# Nanobody mutations against Mycoplasmopsis synoviae thiol peroxidase

The surface this nanobody came to cover on Mycoplasmopsis synoviae thiol peroxidase was made largely of loops, bordered by strands and helices, and mixed charged residues with hydrophobic ones.

Target sequence: MKVKFGDKELTLNGLAPKHGDKVEAKGALAGSFDQVKFDNKGKMTVLSTFPSIDTKVCDLQVGKLAHLSEKYTDFNFVSFSLDLPPALADYKANHPTGRVEMYSDYFDKKTVSSLGMLINELQLATRAVFVLDKENKLVYSEVKDQVKDQVDFDALEEVLKKY

Starting nanobody: QVQLQESGGGLVQAGGSLRLSCAASGRTFSRYNMGWFRQAPGKEREFVTAITSITGTTNYADSVKGRFTISRDNAKNTAYLQMNSLKPEDTAVYYCAGSPFPFLTDEEFYDYWGQGTQVTVSS

A model of the two together, with the target as the first chain:
Amino acid sequence: MKVKFGDKELTLNGLAPKHGDKVEAKGALAGSFDQVKFDNKGKMTVLSTFPSIDTKVCDLQVGKLAHLSEKYTDFNFVSFSLDLPPALADYKANHPTGRVEMYSDYFDKKTVSSLGMLINELQLATRAVFVLDKENKLVYSEVKDQVKDQVDFDALEEVLKKY
Amino acid sequence: QVQLQESGGGLVQAGGSLRLSCAASGRTFSRYNMGWFRQAPGKEREFVTAITSITGTTNYADSVKGRFTISRDNAKNTAYLQMNSLKPEDTAVYYCAGSPFPFLTDEEFYDYWGQGTQVTVSS
């Protein structure tokens, strides 16, 4: 359960969910400190994690997710990071985020840690993307070996086209 | 995007002083910790000093402690490096950098970098 951050070797808190594992998520939506369980509303979901919205790679990641969210309207698009809700609200106010619902996992880190995506040394989420079916079961994952590397959005889109 | 631009470098005699500025544009400066790094010819880039965004807490490399002072002015989106009692070994290109992360001494955690400004200290 190791990841790289530049030349640094860091550790994840656990293993990623396996294909078919049920994923439960909760957090605070941008601009609110209230804890809300994610409800997929009977749709498939793209769930992405990243360290902080205040970095270049995360900014580009959300931009790509936003673009896909406008193209694949039959999917929910959600993100989880440890950014506080006001920081996420400020980001949404100043950037095109499309249909992406941005959650903060600041309160107890349970969504990120239950996915095995918490970087122990940083207490921040690693970079990953997951696709969940309508029962919130995992059907695709990409966990970046190098946190500073961008998600493979071509591979993600090929998965989305299947459904 | 945040763009960073250093200024204030130049040639100075040993024992002299310079003040470097790092102007930020684009995003809210107040969310970023600011650091200064330097690279002498033929050497790896090294940490000089940093200041946190919220508390204004400072950290200094041992080689510059007591001689250099970092400060920031959030209203002007600018960080400053006051360099006093300069020595020939302070000769380097000085870079300002910004990070949302709290790990201030490690350049891998800085996401935004300026182009650098040359400081040359003659004996």
């Amino acid at each position: 359960m190791k990841v790289k951050f530049g030349d640094k070797e860091l550790t994840l808190n656990g293993l990623a969910p396996k294909h078919g594992d049920k994923v439960e998520a909760k957090g605070a939506l941008a601009g609110s400190f209230d804890q809300v369980k994610f409800d997929n509303k009977g749709k498939m979901t793209v769930l992405s994690t990243f360290p902080s919205i205040d970095t270049k790679v995360c900014d580009l990641q959300v931009g790509k997710l936003a673009h896909l969210s406008e193209k694949y309207t039959d999917f929910n698009f959600v993100s989880f990071s440890l950014d506080l809700p006001p920081a996420l609200a400020d980001y949404k106010a100043n950037h095109p985020t499309g249909r992406v619902e941005m959650y903060s996992d600041y309160f107890d880190k349970k969504t990120v840690s239950s996915l095995g995506m918490l970087i122990n040394e940083l207490q921040l989420a690693t970079r990953a993307v997951f696709v969940l079916d309508k029962e919130n079961k995992l059907v695709y994952s990409e966990v970046k070996d190098q946190v500073k590397d961008q998600v493979d959005f071509d591979a993600l889109e090929e998965v989305l086209k299947k459904y | 995007q945040v763009q960073l631009q250093e200024s204030g470098g130049g040639l100075v005699q040993a024992g002299g002083s310079l003040r470097l500025s790092c102007a930020a544009s684009g995003r809210t400066f107040s969310r970023y910790n600011m650091g200064w790094f330097r690279q002498a010819p033929g050497k790896e880039r090294e940490f000089v000093t940093a200041i946190t965004s919220i508390t204004g807490t400072t950290n200094y490399a041992d080689s510059v402690k007591g001689r250099f002072t970092i400060s920031r002015d959030n209203a002007k989106n600018t960080a400053y490096l006051q360099m006093n009692s300069l020595k020939p070994e302070d000769t380097a290109v000085y870079y300002c950098a910004g990070s949302p992360f709290p790990f201030l001494t490690d350049e891998e955690f800085y996401d935004y970098w300026g182009q650098g400004t040359q400081v040359t200290v003659s004996s």

All structures and binding effects here were computed, and only experiments could confirm them. Numbering runs sequentially along each chain and follows no antibody scheme. Every mutation was in the nanobody, and each mutant was compared with the parent sequence, the best design up to that point.

1. Arg27Phe changed CDR1 of the starting nanobody, which had no reliable pose from which to read contacts. The mutant was predicted to bind worse. Its placement was also uncertain, so the cost of trading a positive charge for an aromatic ring went unexplained.

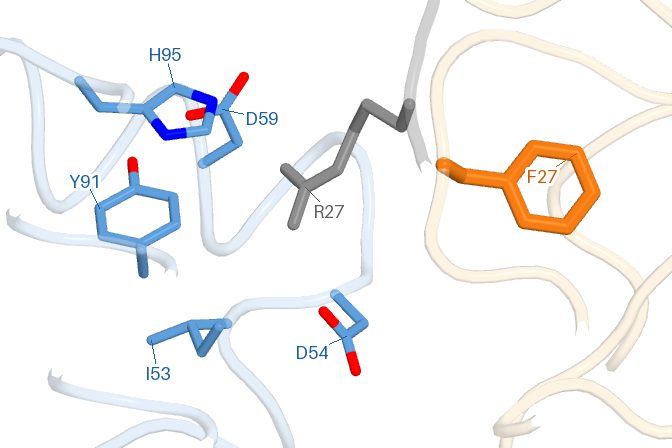
Arg27Phe, with the old side chain in gray, the new one in orange, and target residues including Asp54, Asp59 and Tyr91 in blue. Here and below, any dashes link polar atoms that lie close in one sampled model; some don't hold up in repeat predictions, and the text doesn't count them.

2. Arg31His + Phe103Glu + Glu108Tyr altered one CDR1 residue and two in CDR3, none with known partners. This combination underperformed in silico. Rearranging the charges and rings produced no dependable pose.

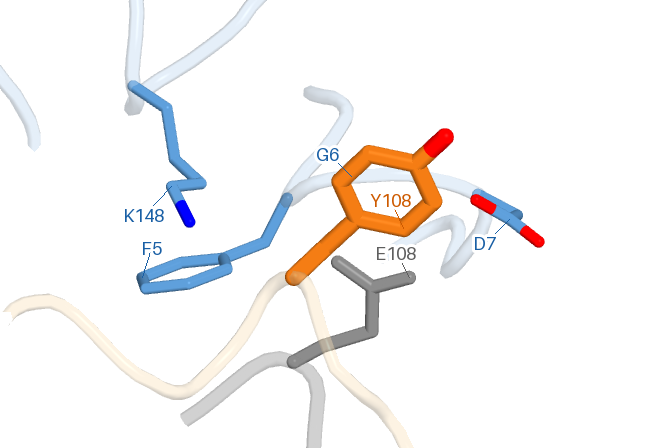
Glu108Tyr with target Phe5, Gly6, Asp7 and Lys148.

3. Arg27Phe + Arg31Asn + Phe101Asn removed both CDR1 arginines and a CDR3 ring, whose contacts were likewise undefined. The result was inferior by the score, and its position was too uncertain to suggest why.

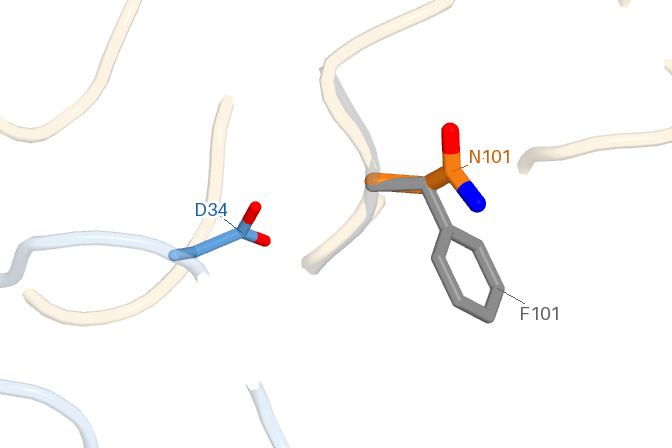
Phe101Asn with target Asp34, the old binder superimposed on the new pose.

4. Arg31Ile + Asp106Ser + Asp111Glu made a CDR1 position hydrophobic, removed one CDR3 acid and lengthened another, again with no established contacts to go on. Predicted binding was worse, and the nanobody still lacked a settled placement.

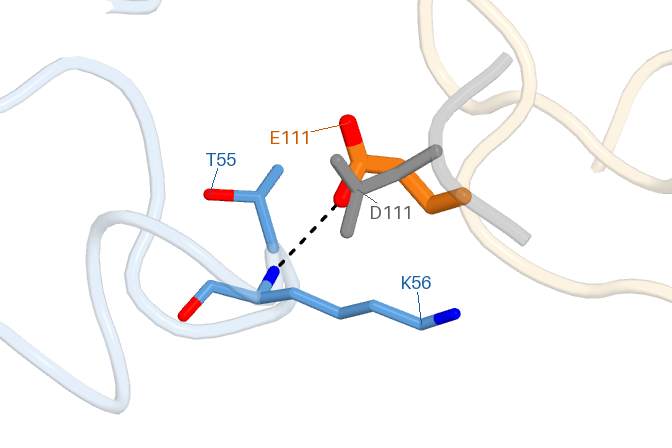
Asp111Glu with target Thr55 and Lys56.

5. Phe103Tyr + Glu108Arg + Asp111Asn added a hydroxyl to the still unplaced CDR3 and made it less acidic. The mutant underperformed in silico and gave no interpretable interface. The starting nanobody remained the parent sequence.

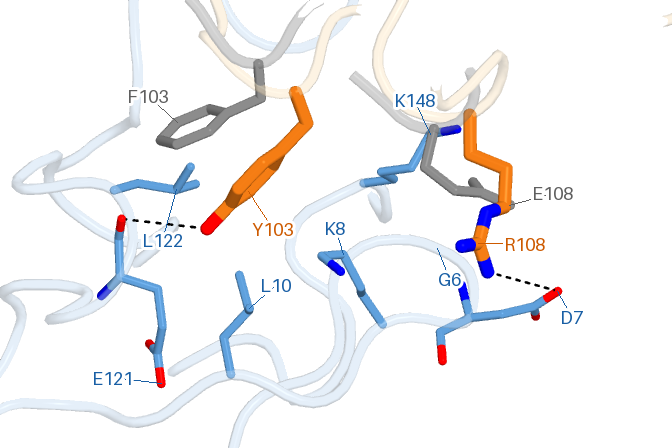
Glu108Arg and Phe103Tyr with target residues including Lys8, Glu121, Leu122 and Lys148.

6. Phe103Tyr + Asp111Glu made two conservative changes at CDR3 positions with no assigned partners. The mutant was predicted to bind far better and became the parent sequence. In the pose that emerged, Tyr103 lay against target Glu121 and Leu122 and hydrogen-bonded to the Glu121 backbone. Glu111 rested on target Thr55 and hydrogen-bonded to the Lys56 backbone. The hydroxyl and longer acid may have anchored separate parts of the loop, though neither was tested alone. Each had already appeared in an inferior mutant, so the accompanying residues evidently mattered.

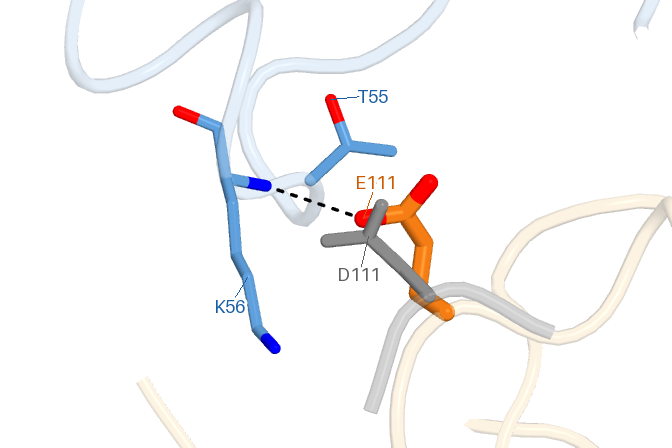
Asp111Glu beside Thr55 and Lys56 of the target.

7. Thr28Gly + Ser53Ala + Thr105Asp changed one residue in each CDR. Thr28 had grazed target Asp54 and Asp90, while the other two had no lasting contact. Superior by the score, this mutant became the parent sequence. None of the new residues engaged the target consistently, but binder Glu108 now leaned on target Lys8. The benefit may have been indirect, through loop shape or overall charge.

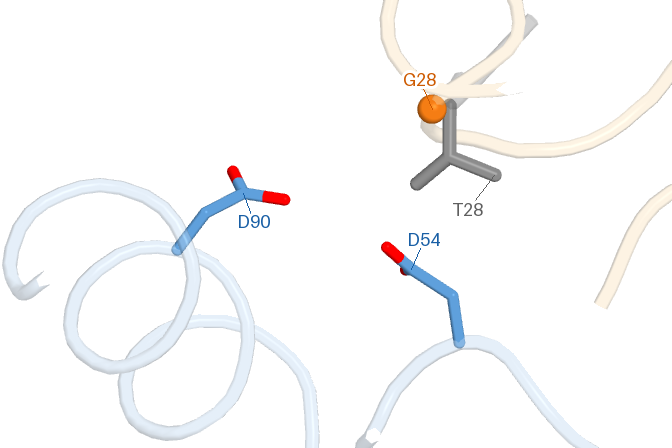
Thr28Gly with target Asp54 and Asp90.

8. Arg31Gln + Phe109Trp altered CDR1 and CDR3. Arg31 had formed salt bridges with target Asp54 and Asp90 and touched Ala87, while Phe109 had nestled against target Phe5, Lys8 and Leu122. The mutant was predicted to bind far worse. It no longer had a reliable pose, perhaps because glutamine lacked the charge to pair with the acids, because tryptophan was too bulky, or both.

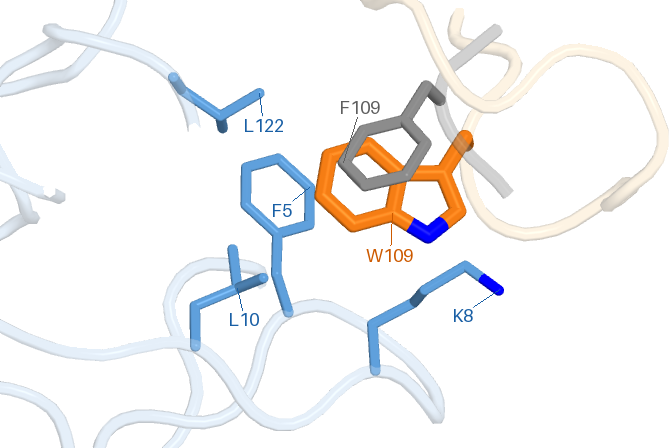
Phe109Trp with target Phe5, Lys8, Leu10 and Leu122.

9. Arg31Lys + Tyr103Arg replaced the arginine bridging target Asp54 and Asp90 and the tyrosine lying on target Glu121 and Leu122. It underperformed by a wide margin in silico. Lys31 kept the salt bridges but lost target Ala87. Arg103 lost the backbone hydrogen bond and only brushed target Leu10, Glu121 and Leu122, and binder Phe109 came away from target Lys8. A charged side chain probably suited the leucine surface poorly, although Lys31 may have shared the blame.

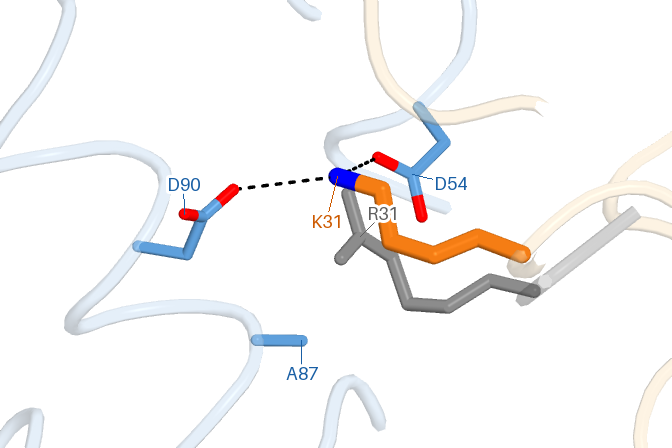
Arg31Lys with target Asp54, Ala87 and Asp90.

10. Pro102Ala replaced a CDR3 proline that sat against target Leu122. The mutant was inferior by the score. Alanine scarcely reached that leucine, and a new contact with it from binder Phe101 did not compensate. The proline ring likely supplied both nonpolar surface and backbone stiffness.

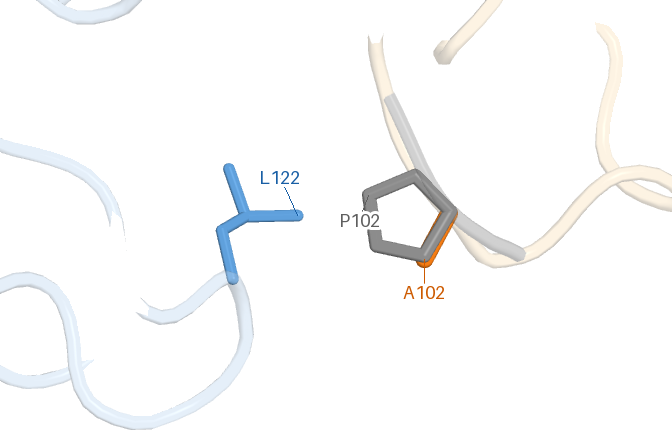
Pro102Ala with target Leu122.

11. Pro102Gly + Asp105Ser took the same proline off target Leu122 and removed an acid with no regular partner. Binding was predicted to be far worse. Neither new residue held a contact with the target. Glycine's flexibility and lack of a side chain fitted the explanation for alanine, but the lost charge could also have contributed.

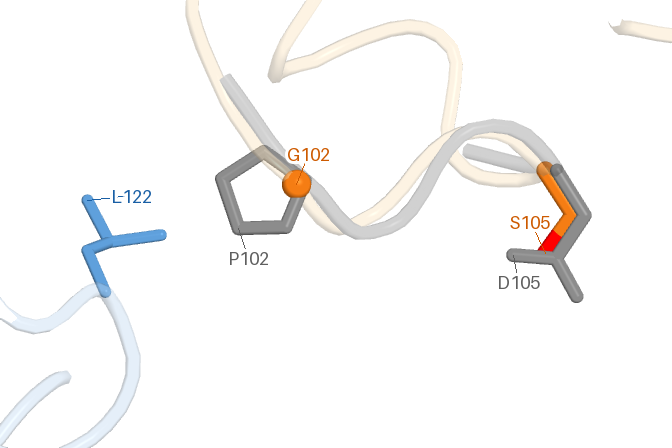
Pro102Gly and Asp105Ser with target Leu122.

12. Arg31Ile + Ala53Thr + Glu111His changed the arginine paired with target Asp54 and Asp90, an unengaged CDR2 alanine, and the glutamate on target Thr55 and Lys56. The mutant was far inferior by the score and could not be placed reliably. Isoleucine cannot form salt bridges, which offered one plausible cause among the three mutations.

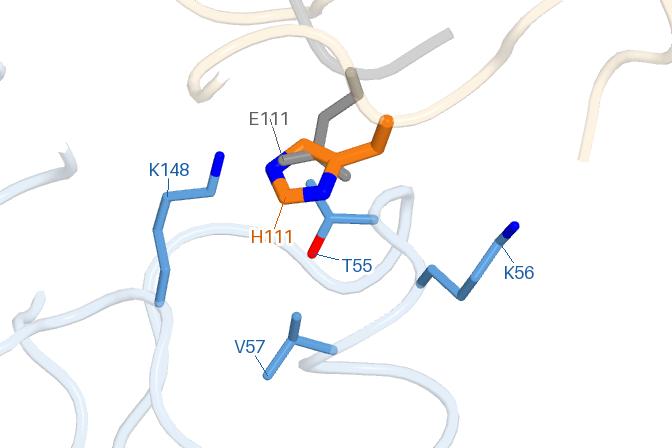
Glu111His with target Thr55, Lys56, Val57 and Lys148.

13. Asp105Gly + Glu111Asp removed the unpartnered CDR3 acid and shortened the one on target Thr55 and Lys56. This pair underperformed in silico. Asp111 preserved those contacts and binder Tyr112 gained one with Thr55, but binder Glu108 no longer rested on target Lys8. Either mutation might have shifted the loop.

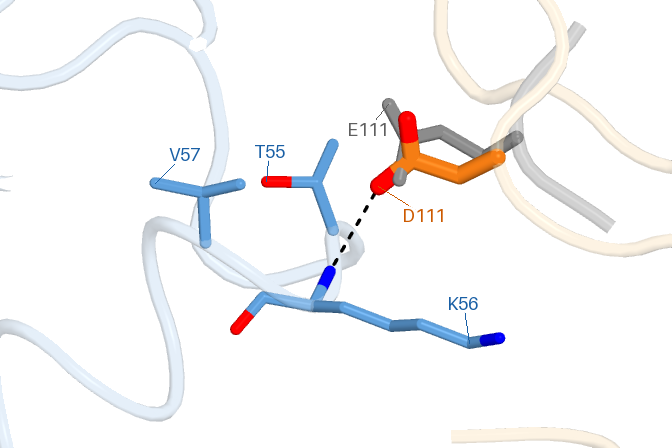
Glu111Asp with target Thr55, Lys56 and Val57.

14. Tyr103Ile replaced the ring that lay on target Glu121 and Leu122 and hydrogen-bonded to the Glu121 backbone. The mutant was predicted to bind better and became the parent sequence. Ile103 touched only Leu122, so the hydrogen bond was dispensable here. A compact aliphatic side chain may have fitted the leucine better, though the contacts alone did not explain the gain.

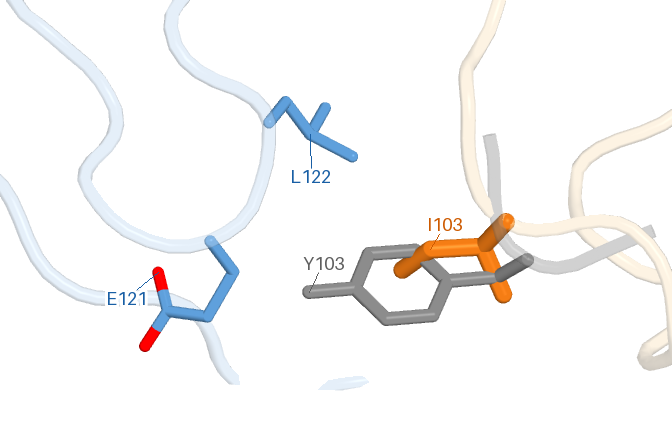
Tyr103Ile with target Glu121 and Leu122.

15. Ile103Phe + Glu108Trp put aromatic rings at two CDR3 positions. Ile103 had touched target Leu122. Glu108 had lain on target Gly6 and Lys8, near the like-charged Asp7, and held Lys148 through a salt bridge and a backbone hydrogen bond. The mutant underperformed severely in silico, and its pose became uncertain. Losing the charge pair and adding bulk were both plausible causes.

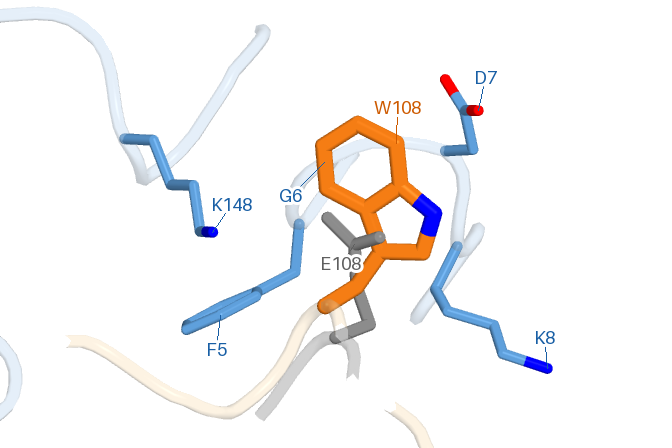
Glu108Trp with target Phe5, Gly6, Asp7, Lys8 and Lys148.

16. Ile103Phe + Glu111Asp restored the starting residues at the position touching target Leu122 and the one touching Thr55 and Lys56. The mutant was far inferior by the score. Phe103 met target Glu121 and Leu122, Asp111 kept its hydrogen bond and lay against Thr55 and Lys56, and binder Phe101 reached target Ser52. Binder Glu108 lost its packing against target Lys8, as in mutant 13, hinting that the shorter acid shifted the loop. The contacts did not account for so large a drop.

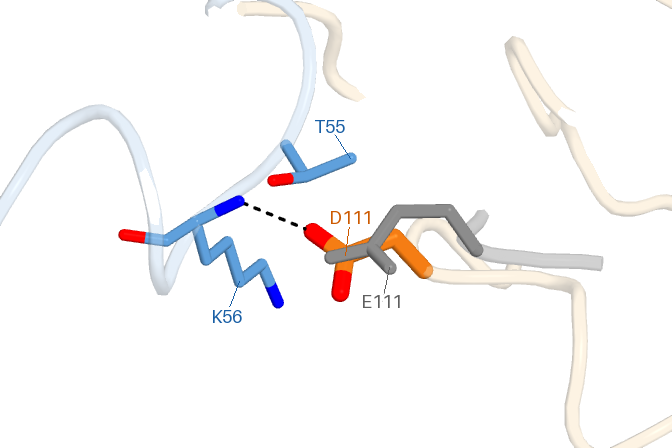
Glu111Asp with target Thr55 and Lys56.

The best design was mutant 14, carrying Thr28Gly + Ser53Ala + Phe103Ile + Thr105Asp + Asp111Glu. It was predicted to bind far better than the start, with a confidently modelled interface.

Final nanobody: QVQLQESGGGLVQAGGSLRLSCAASGRGFSRYNMGWFRQAPGKEREFVTAITAITGTTNYADSVKGRFTISRDNAKNTAYLQMNSLKPEDTAVYYCAGSPFPILDDEEFYEYWGQGTQVTVSS

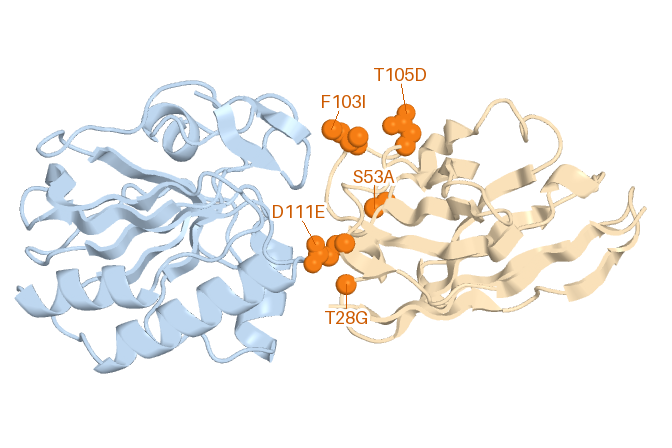
The final complex, with the target pale blue, the binder pale orange, and side chains that differ from the start as orange spheres.

The predictions favored positive charge in CDR1, facing the target's acids. Arg31 paired with target Asp54 and Asp90, and Arg27 with Asp90. Every mutant that replaced either arginine fared worse, although only Arg27 was changed alone. Binder Tyr32 and Tyr112 hydrogen-bonded to the target's Asp54 backbone, and framework Gln1 to Asp59, but these were never varied.

In CDR3, the predictions favored a nonpolar cluster. Phe101 and Phe109 shared target Phe5, while Pro102, Ile103 and Phe109 gathered on Leu122, and Pro100 lay over target Ser52, Asp54 and Thr55. Acids completed the interface, with Asp106 pairing with target Lys8, Glu108 with Lys148, and Glu111 reaching the Lys56 backbone. Gly28, Ala53 and Asp105 helped as a group without steady contacts of their own.

The clearest predicted preferences were arginine over phenylalanine at binder position 27, proline over alanine at 102, and isoleucine over tyrosine at 103. On the weaker evidence of combined mutations, the predictions also argued against glycine at 102, charge or phenylalanine at 103, tryptophan at 109, and replacing the glutamates at 108 and 111.